Mutating a nanobody against a rosid protease inhibitor

The target is a protease inhibitor from rosids, possibly one domain of it: MTRNQLGPSQLADPSQLAETLIETKSEGKRSLKVTNCKGKSSWPELIGVKGTVAEATIERENPLVDAIIVLEGTPVTRDFLCDRVRVWVNTDGIVTQIPHIG
The starting binder is a nanobody, numbered straight along the chain shown: QVQLVESGGGSVQAGGSLRLSCVASGDLFGDLNMGWFRQAPGKEREGVAALKRSSGRTYYADSVKGRFTVSLDNAKNTVYLQMNSLKPEDTALYYCAAARPFSYNYLDPSDYDYWGQGTQVTVSA
Every structure and every binding outcome below comes from computation; nothing has been measured. "The parent sequence" means the best design so far, and each mutant is compared with it.

1. Q: The first mutant carries Asp31Glu in CDR1 and Tyr59Leu in CDR2. In the parent sequence, Asp31 forms a salt bridge with target Lys50, while Tyr59 hydrogen-bonds to and packs against target Asp66. Evaluate the effect of the two mutations on the binder's affinity for the target.
A: Affinity is predicted to decrease, so the parent sequence stays. The model cannot place the new side chains reliably. Leucine cannot hydrogen-bond to Asp66 as tyrosine does, which may contribute, but the two mutations are not separated here.

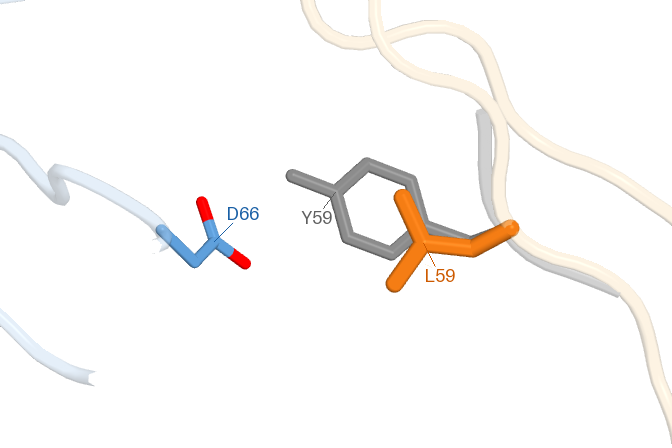
Tyr59Leu beside target Asp66, with the mutant laid onto the earlier pose; the old side chain is gray, the new one orange and the target blue. Dashes in these pictures mark polar contacts in a single prediction; the text follows the consensus of the predictions, so the two can differ.

2. Q: Asn105 in CDR3 has no lasting contact with the target. What's the verdict on Asn105Tyr?
A: Neutral: predicted binding is about unchanged, and the parent sequence stays. Tyr105 does find partners, packing on target Arg3 and Asn4 and hydrogen-bonding to Asn4, and the binder's Ser54 now packs on target Glu55. The contacts don't explain why these additions bring no predicted gain.

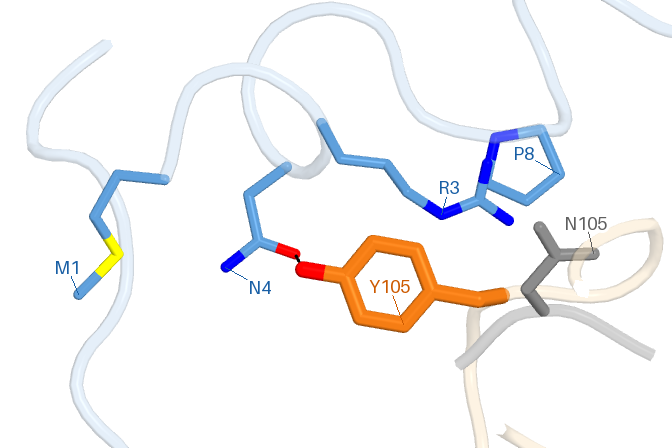
Asn105Tyr with target residues Met1, Arg3, Asn4 and Pro8.

3. Q: Asp31Tyr and Arg57Asn come together. Asp31 pairs with target Lys50. Arg57, in CDR2, packs on and forms a salt bridge with target Asp66, and its side chain hydrogen-bonds to the backbone of target Val65. Would this mutant bind the target better or worse than the parent sequence?
A: Worse, by prediction, and the parent sequence is kept. No trustworthy placement emerges for either new residue. Both mutations remove a charge that had an opposite partner on the target, a likely reason for the loss, though their shares are unknown.

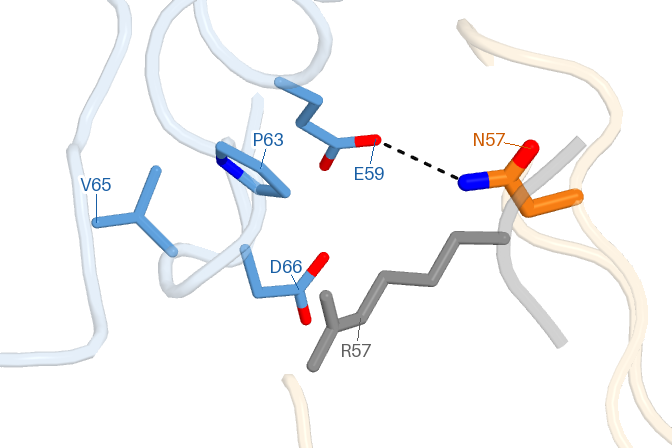
Arg57Asn near target residues Glu59, Pro63, Val65 and Asp66.

4. Q: Ser54Asn alters a CDR2 residue that hydrogen-bonds to target Glu55. Asp111Arg alters a CDR3 residue with no lasting target contact. After both mutations, how well does this binder bind?
A: Probably less well than before, the model predicts, so neither mutation is carried forward. The new contacts cannot be read with confidence. Asparagine is still polar but larger than serine, so it may fit less easily beside Glu55; the reversed charge at 111 could matter too.

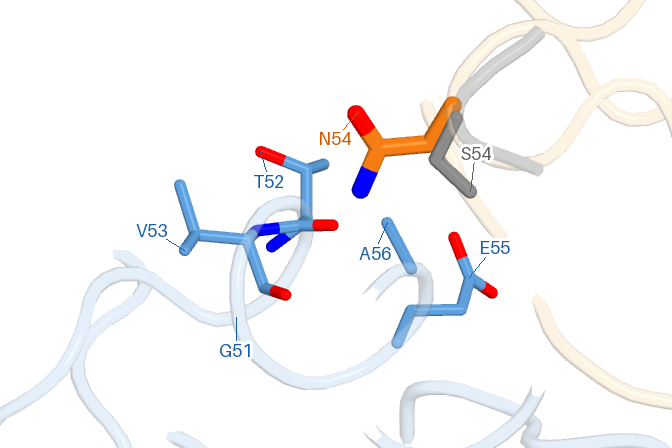
Ser54Asn around target residues Thr52, Glu55 and Ala56, with the mutant laid onto the earlier pose.

5. Q: Now Ser54Thr joins Tyr59Arg. Ser54 hydrogen-bonds to target Glu55; Tyr59 hydrogen-bonds to and packs on target Asp66. Is this mutant a weaker or stronger partner for the target?
A: Weaker, it appears from the prediction, and the parent sequence stands. Neither new side chain has a dependable position. Arginine could attract Asp66 but lacks tyrosine's aromatic ring, which may be part of the cost. The effect of Ser54Thr stays hidden inside the pair.

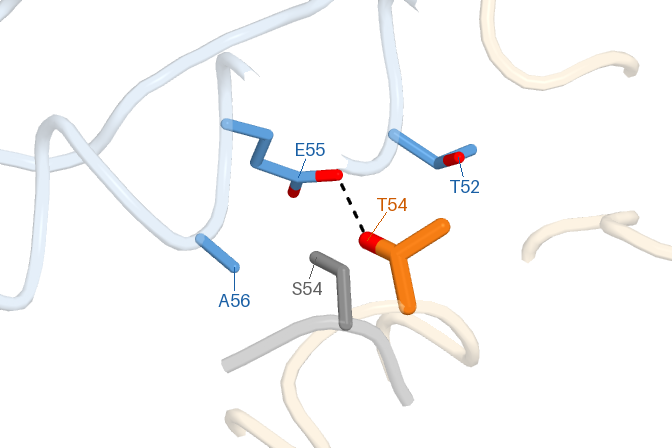
Ser54Thr with target residues Thr52, Glu55 and Ala56.

6. Q: Tyr106, in CDR3, makes only slight contact with target Glu55, Ala67 and Ile68. Evaluate the effect of Tyr106Arg on the binder's affinity for the target.
A: Affinity is predicted to increase, and Tyr106Arg enters the parent sequence. Arg106 forms salt bridges with target Glu55 and Asp66, and its side chain hydrogen-bonds to the backbone of Ala67. A positive charge facing two acidic residues probably accounts for the gain, and here the mutation acts alone.

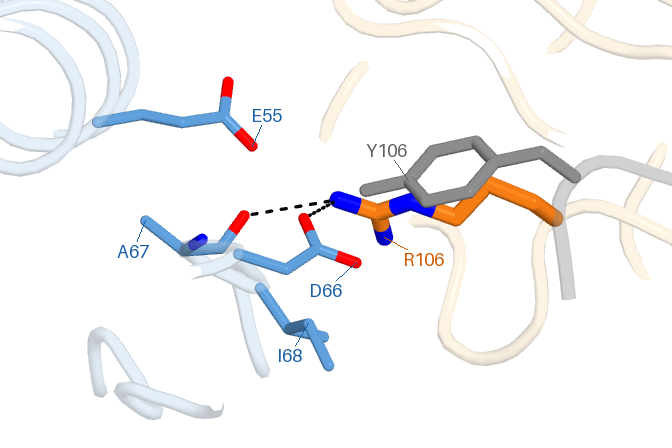
Tyr106Arg with target residues Glu55, Asp66, Ala67 and Ile68.

7. Q: Ser103Asp and Arg106Phe both fall in CDR3. Ser103 lightly touches target Ile68 and Ile69; Arg106 holds the salt bridges and backbone hydrogen bond just described. What's the verdict on the pair?
A: Unfavourable, with weaker predicted binding; Ser103 and Arg106 remain. Asp103 keeps the same light touches, while Phe106 has no lasting target contact. Phenylalanine has no charge to offer the acidic residues, which likely hurts, although Ser103Asp may also contribute.

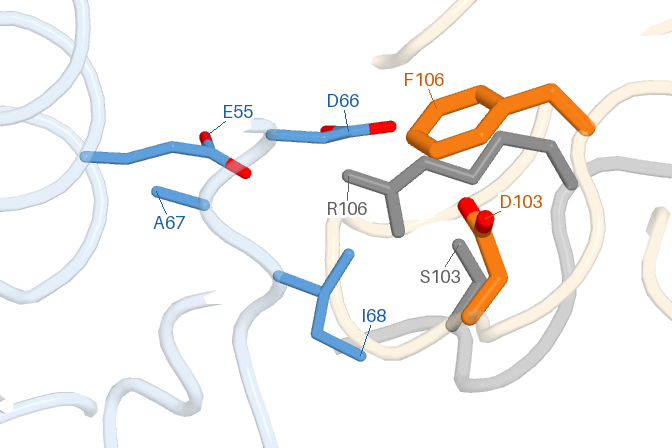
Ser103Asp and Arg106Phe with target residues Glu55, Asp66, Ala67 and Ile68.

8. Q: Phe102Tyr changes a CDR3 residue that packs on target Ile69 and Val89. Asn105Tyr returns with it, at a position with no lasting contact. Would this mutant bind better or worse than the parent sequence?
A: Worse than the parent sequence, by prediction, so both mutations are dropped. Tyr102 packs on Ile69, Leu71 and Val89, but Tyr105 gains nothing lasting. The whole pose shifts: Arg57 loses its salt bridge with Asp66, and Arg106 loses its salt bridge with Glu55 and its hydrogen bond to the Ala67 backbone. Those lost polar contacts may outweigh the extra packing.

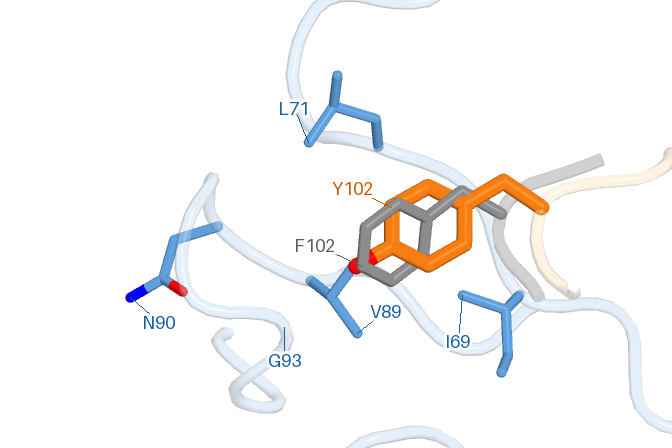
Phe102Tyr among target residues Ile69, Leu71, Val89, Asn90 and Gly93.

9. Q: Phe102Tyr appears again, now with Ser55Thr in CDR2. Phe102 packs on target Ile69 and Val89; Ser55 hydrogen-bonds to and packs on target Glu59. After these mutations, how well does this binder bind?
A: Probably about as well as before, according to the model, and the parent sequence is unchanged. Thr55 packs on Ala56 and Glu59 without the hydrogen bond; Tyr102 packs on Ile69 and Leu71 but no longer on Val89. Gains and losses may roughly cancel.

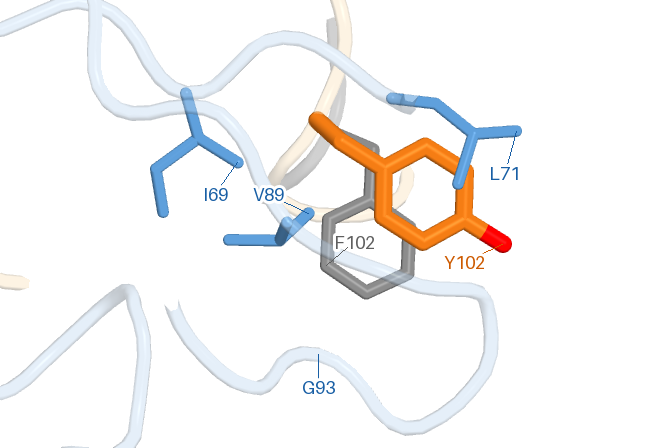
Phe102Tyr with target residues Ile69, Leu71, Val89 and Gly93.

10. Q: Arg57Gly and Tyr59Arg change two CDR2 neighbours of target Asp66. Arg57 packs on it, forms a salt bridge with it and hydrogen-bonds to the Val65 backbone; Tyr59 adds a hydrogen bond and packing. Is this mutant a weaker or stronger partner?
A: Much weaker, the prediction suggests, and neither mutation is kept. The model offers no reliable new contacts. Glycine has no side chain to replace arginine's charge, and an arginine two positions along apparently does not make up for it.

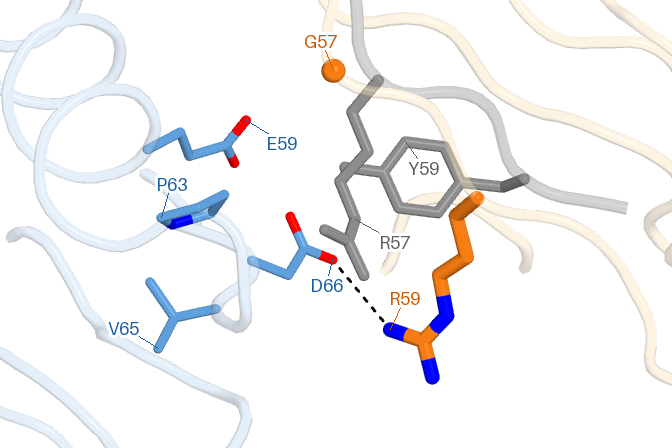
Arg57Gly and Tyr59Arg near target residues Glu59, Pro63, Val65 and Asp66.

11. Q: Arg57Tyr is paired with Phe102Tyr. Arg57 has the Asp66 and Val65 contacts already described, and Phe102 packs on target Ile69 and Val89. Evaluate the effect on the binder's affinity for the target.
A: Affinity is predicted to decrease sharply, so the parent sequence stays. Where the new side chains settle is uncertain. Tyrosine can be polar and aromatic at 57, but it cannot supply arginine's positive charge, a plausible cause that this pair cannot prove.

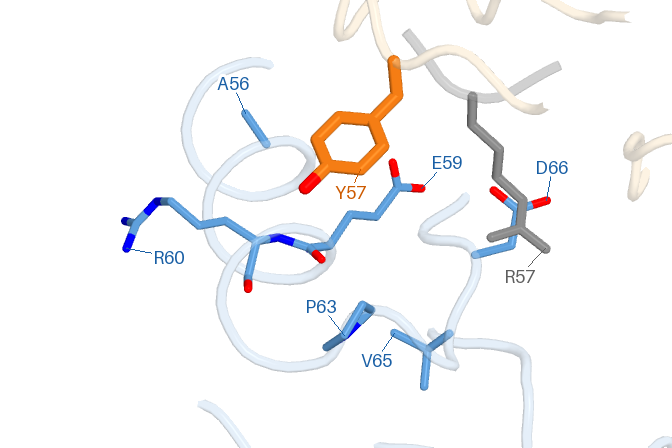
Arg57Tyr with target residues Ala56, Glu59, Arg60, Pro63, Val65 and Asp66.

12. Q: Ser103Pro and Tyr104Gln sit side by side in CDR3. Ser103 lightly touches target Ile68 and Ile69, and Tyr104 packs on target Val70. What's the verdict on this mutant?
A: Strongly unfavourable: predicted binding is far weaker, and both original residues stay. No new contacts can be assigned with confidence. Glutamine gives up the aromatic surface that met Val70, and proline stiffens the backbone; either or both could be responsible.

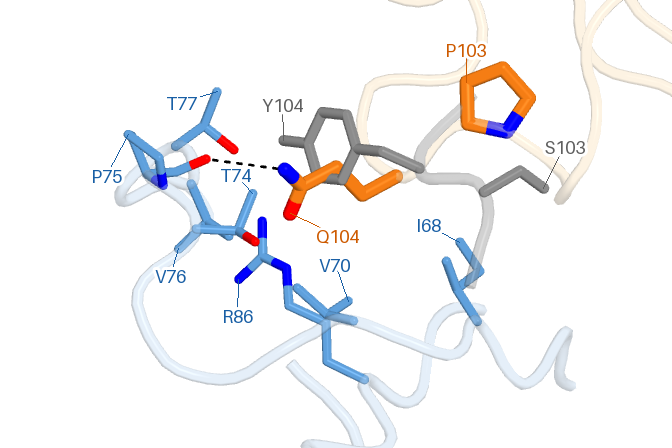
Ser103Pro and Tyr104Gln with target residues including Ile68, Val70, Thr74 and Arg86.

13. Q: Ser55Leu and Tyr59Leu put two nonpolar side chains into CDR2. Ser55 hydrogen-bonds to and packs on target Glu59; Tyr59 does the same with target Asp66. Would this mutant bind better or worse than the parent sequence?
A: Far worse than the parent sequence, by prediction, and neither leucine is kept. The new arrangement is unresolved. Leucine cannot hydrogen-bond to either acidic residue, a likely reason, though the pair does not show which loss costs more.

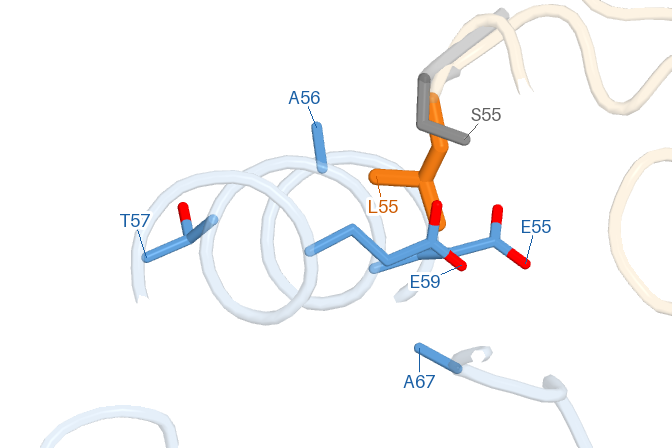
Ser55Leu with target residues Glu55, Ala56, Thr57, Glu59 and Ala67, the mutant laid onto the earlier pose.

14. Q: Pro101, at the start of the CDR3 contacts, packs on target Thr52. After Pro101Gln, how well does this binder bind?
A: Probably much less well than before, the model predicts, so Pro101 stays. Glutamine's contacts cannot be read reliably. It replaces a compact, nonpolar ring with a longer, polar chain, which may suit the spot beside Thr52 poorly.

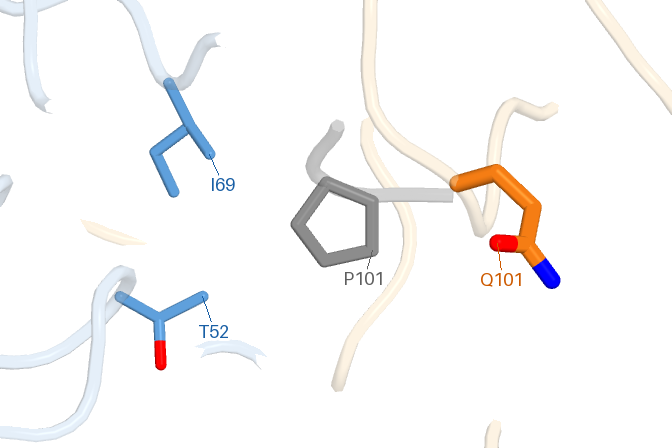
Pro101Gln near target residues Thr52 and Ile69, with the mutant laid onto the earlier pose.

15. Q: Ser55Thr returns, this time with Asp111Ser. Ser55 hydrogen-bonds to and packs on target Glu59, while Asp111 has no lasting target contact. Is this mutant a weaker or stronger partner for the target?
A: Stronger, it appears from the prediction, and both mutations join the parent sequence. Thr55 packs on Glu55 and Glu59; Ser111 still touches nothing for long. Elsewhere, Phe102 loses its packing on Val89, and Arg106 loses its salt bridge with Glu55 and its hydrogen bond to the Ala67 backbone. The contacts don't explain the gain, and the pair leaves the credit undivided.

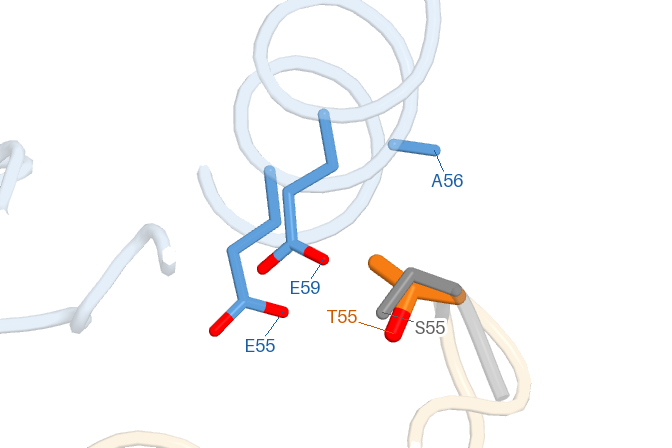
Ser55Thr with target residues Glu55, Ala56 and Glu59.

16. Q: Tyr59Arg now stands alone. Tyr59 hydrogen-bonds to and packs on target Asp66. Evaluate the effect of this mutation on the binder's affinity for the target.
A: Affinity is predicted to decrease greatly, and Tyr59 stays. The arginine has no dependable pose. Opposite charge alone seems not to replace tyrosine's mix of aromatic surface and hydrogen bonding at this position.

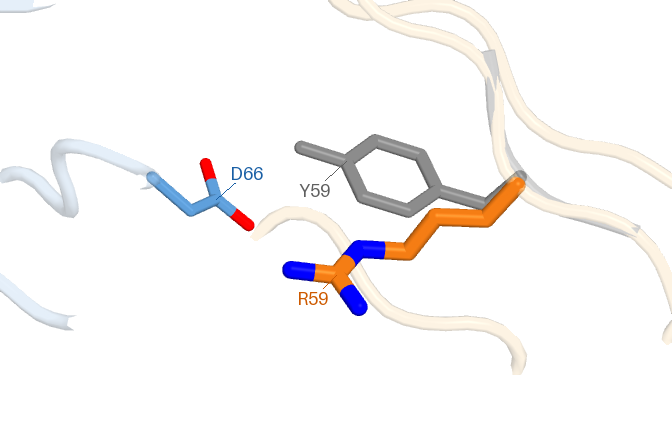
Tyr59Arg beside target Asp66, with the mutant laid onto the earlier pose.

17. Q: Pro101 packs on target Thr52. What's the verdict on Pro101Lys?
A: Very unfavourable, with far weaker predicted binding; proline is retained. The model does not settle where Lys101 goes. Like glutamine, lysine is long and polar where proline is compact and nonpolar, and that shared difference may explain both results.

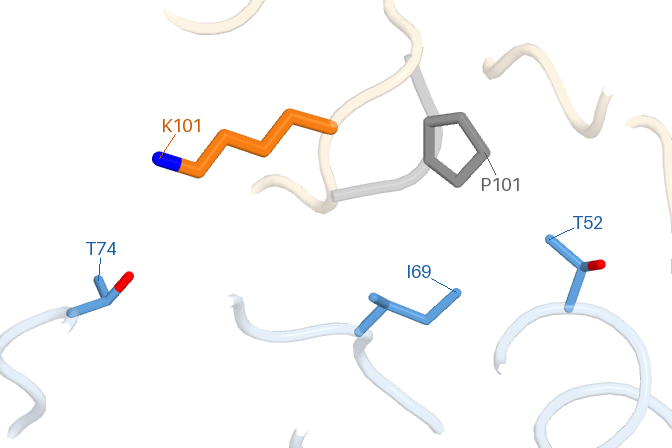
Pro101Lys near target residues Thr52, Ile69 and Thr74, with the mutant laid onto the earlier pose.

18. Q: Tyr104Phe and Asn105Tyr change adjacent CDR3 residues, neither of which has a lasting target contact in the current parent sequence. Would this mutant bind better or worse than the parent sequence?
A: Far better than the parent sequence, by prediction, and both mutations are carried forward. Phe104 lightly touches target Ile68, and Tyr105 packs on Asp66. Thr55 gains packing on Ala56, Phe102 regains Val89, and the backbones of Ser103 and target Ile69 hydrogen-bond. In exchange, Asp66 loses its salt bridge with Lys52, its packing with Arg57 and its hydrogen bond with Tyr59. The added nonpolar and aromatic contact may outweigh these losses, but the pair cannot be divided.

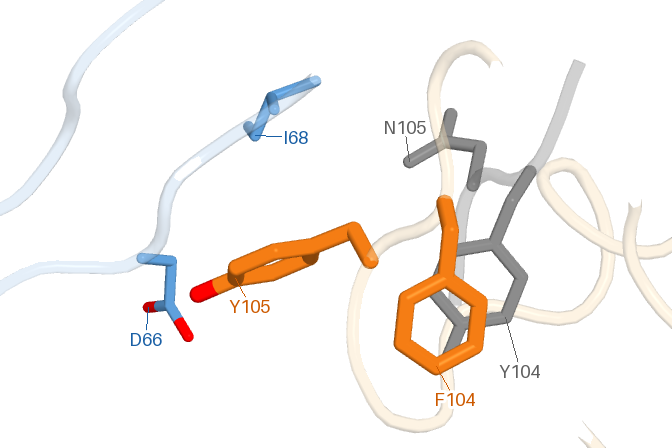
Tyr104Phe and Asn105Tyr with target residues Ile68 and Asp66.

This last mutant is the best design overall, predicted to bind far better than the starting one. It carries Ser55Thr, Tyr104Phe, Asn105Tyr, Tyr106Arg and Asp111Ser: QVQLVESGGGSVQAGGSLRLSCVASGDLFGDLNMGWFRQAPGKEREGVAALKRSTGRTYYADSVKGRFTVSLDNAKNTVYLQMNSLKPEDTALYYCAAARPFSFYRLDPSSYDYWGQGTQVTVSA

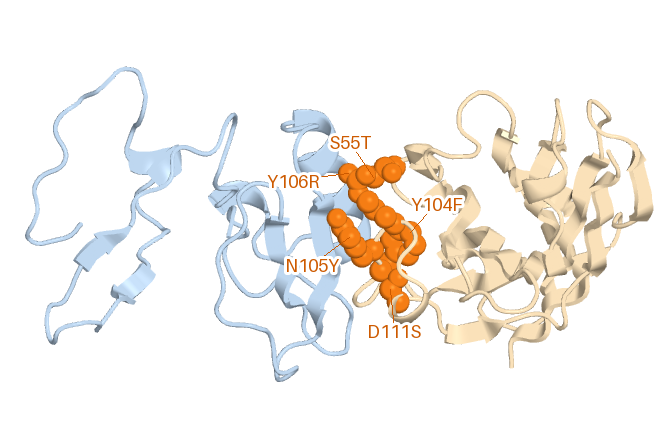
The whole final complex, with the target pale blue, the binder pale orange and the side chains that differ from the start shown as orange spheres.

What does this target want from a binder? The predictions favor positive charge facing its acidic patch of Glu55, Glu59 and Asp66. In the final model Lys52 pairs with Glu55 and Glu59, Arg57 with Glu59, and Arg106 with Asp66. The case is clearest at 106, where arginine helped on its own. Every replacement of Arg57 came with a second mutation and a predicted loss, so keeping it is sensible but not proven. Lys52 was never varied.

Charge is not the whole answer. Position 59 favors tyrosine: arginine failed there alone, and leucine appeared only in losing pairs. Position 55 favors a small side chain that can sit against Glu59; threonine was neutral in one pair and favorable in another, while leucine came with a large loss. Ser54 is best left alone for now, since asparagine and threonine were tried only in company.

In CDR3, position 101 favors compact, nonpolar proline and should not receive a long polar side chain. Position 102 wants an aromatic ring against Ile69 and its neighbours; phenylalanine is the safer choice, as tyrosine gave mixed results in pairs. Phenylalanine at 104 with tyrosine at 105 is favored as a pair, but Asn105Tyr alone was neutral in the starting design, so its value may depend on its surroundings. Proline at 103 is best avoided, with the caution that it was tested only beside Tyr104Gln.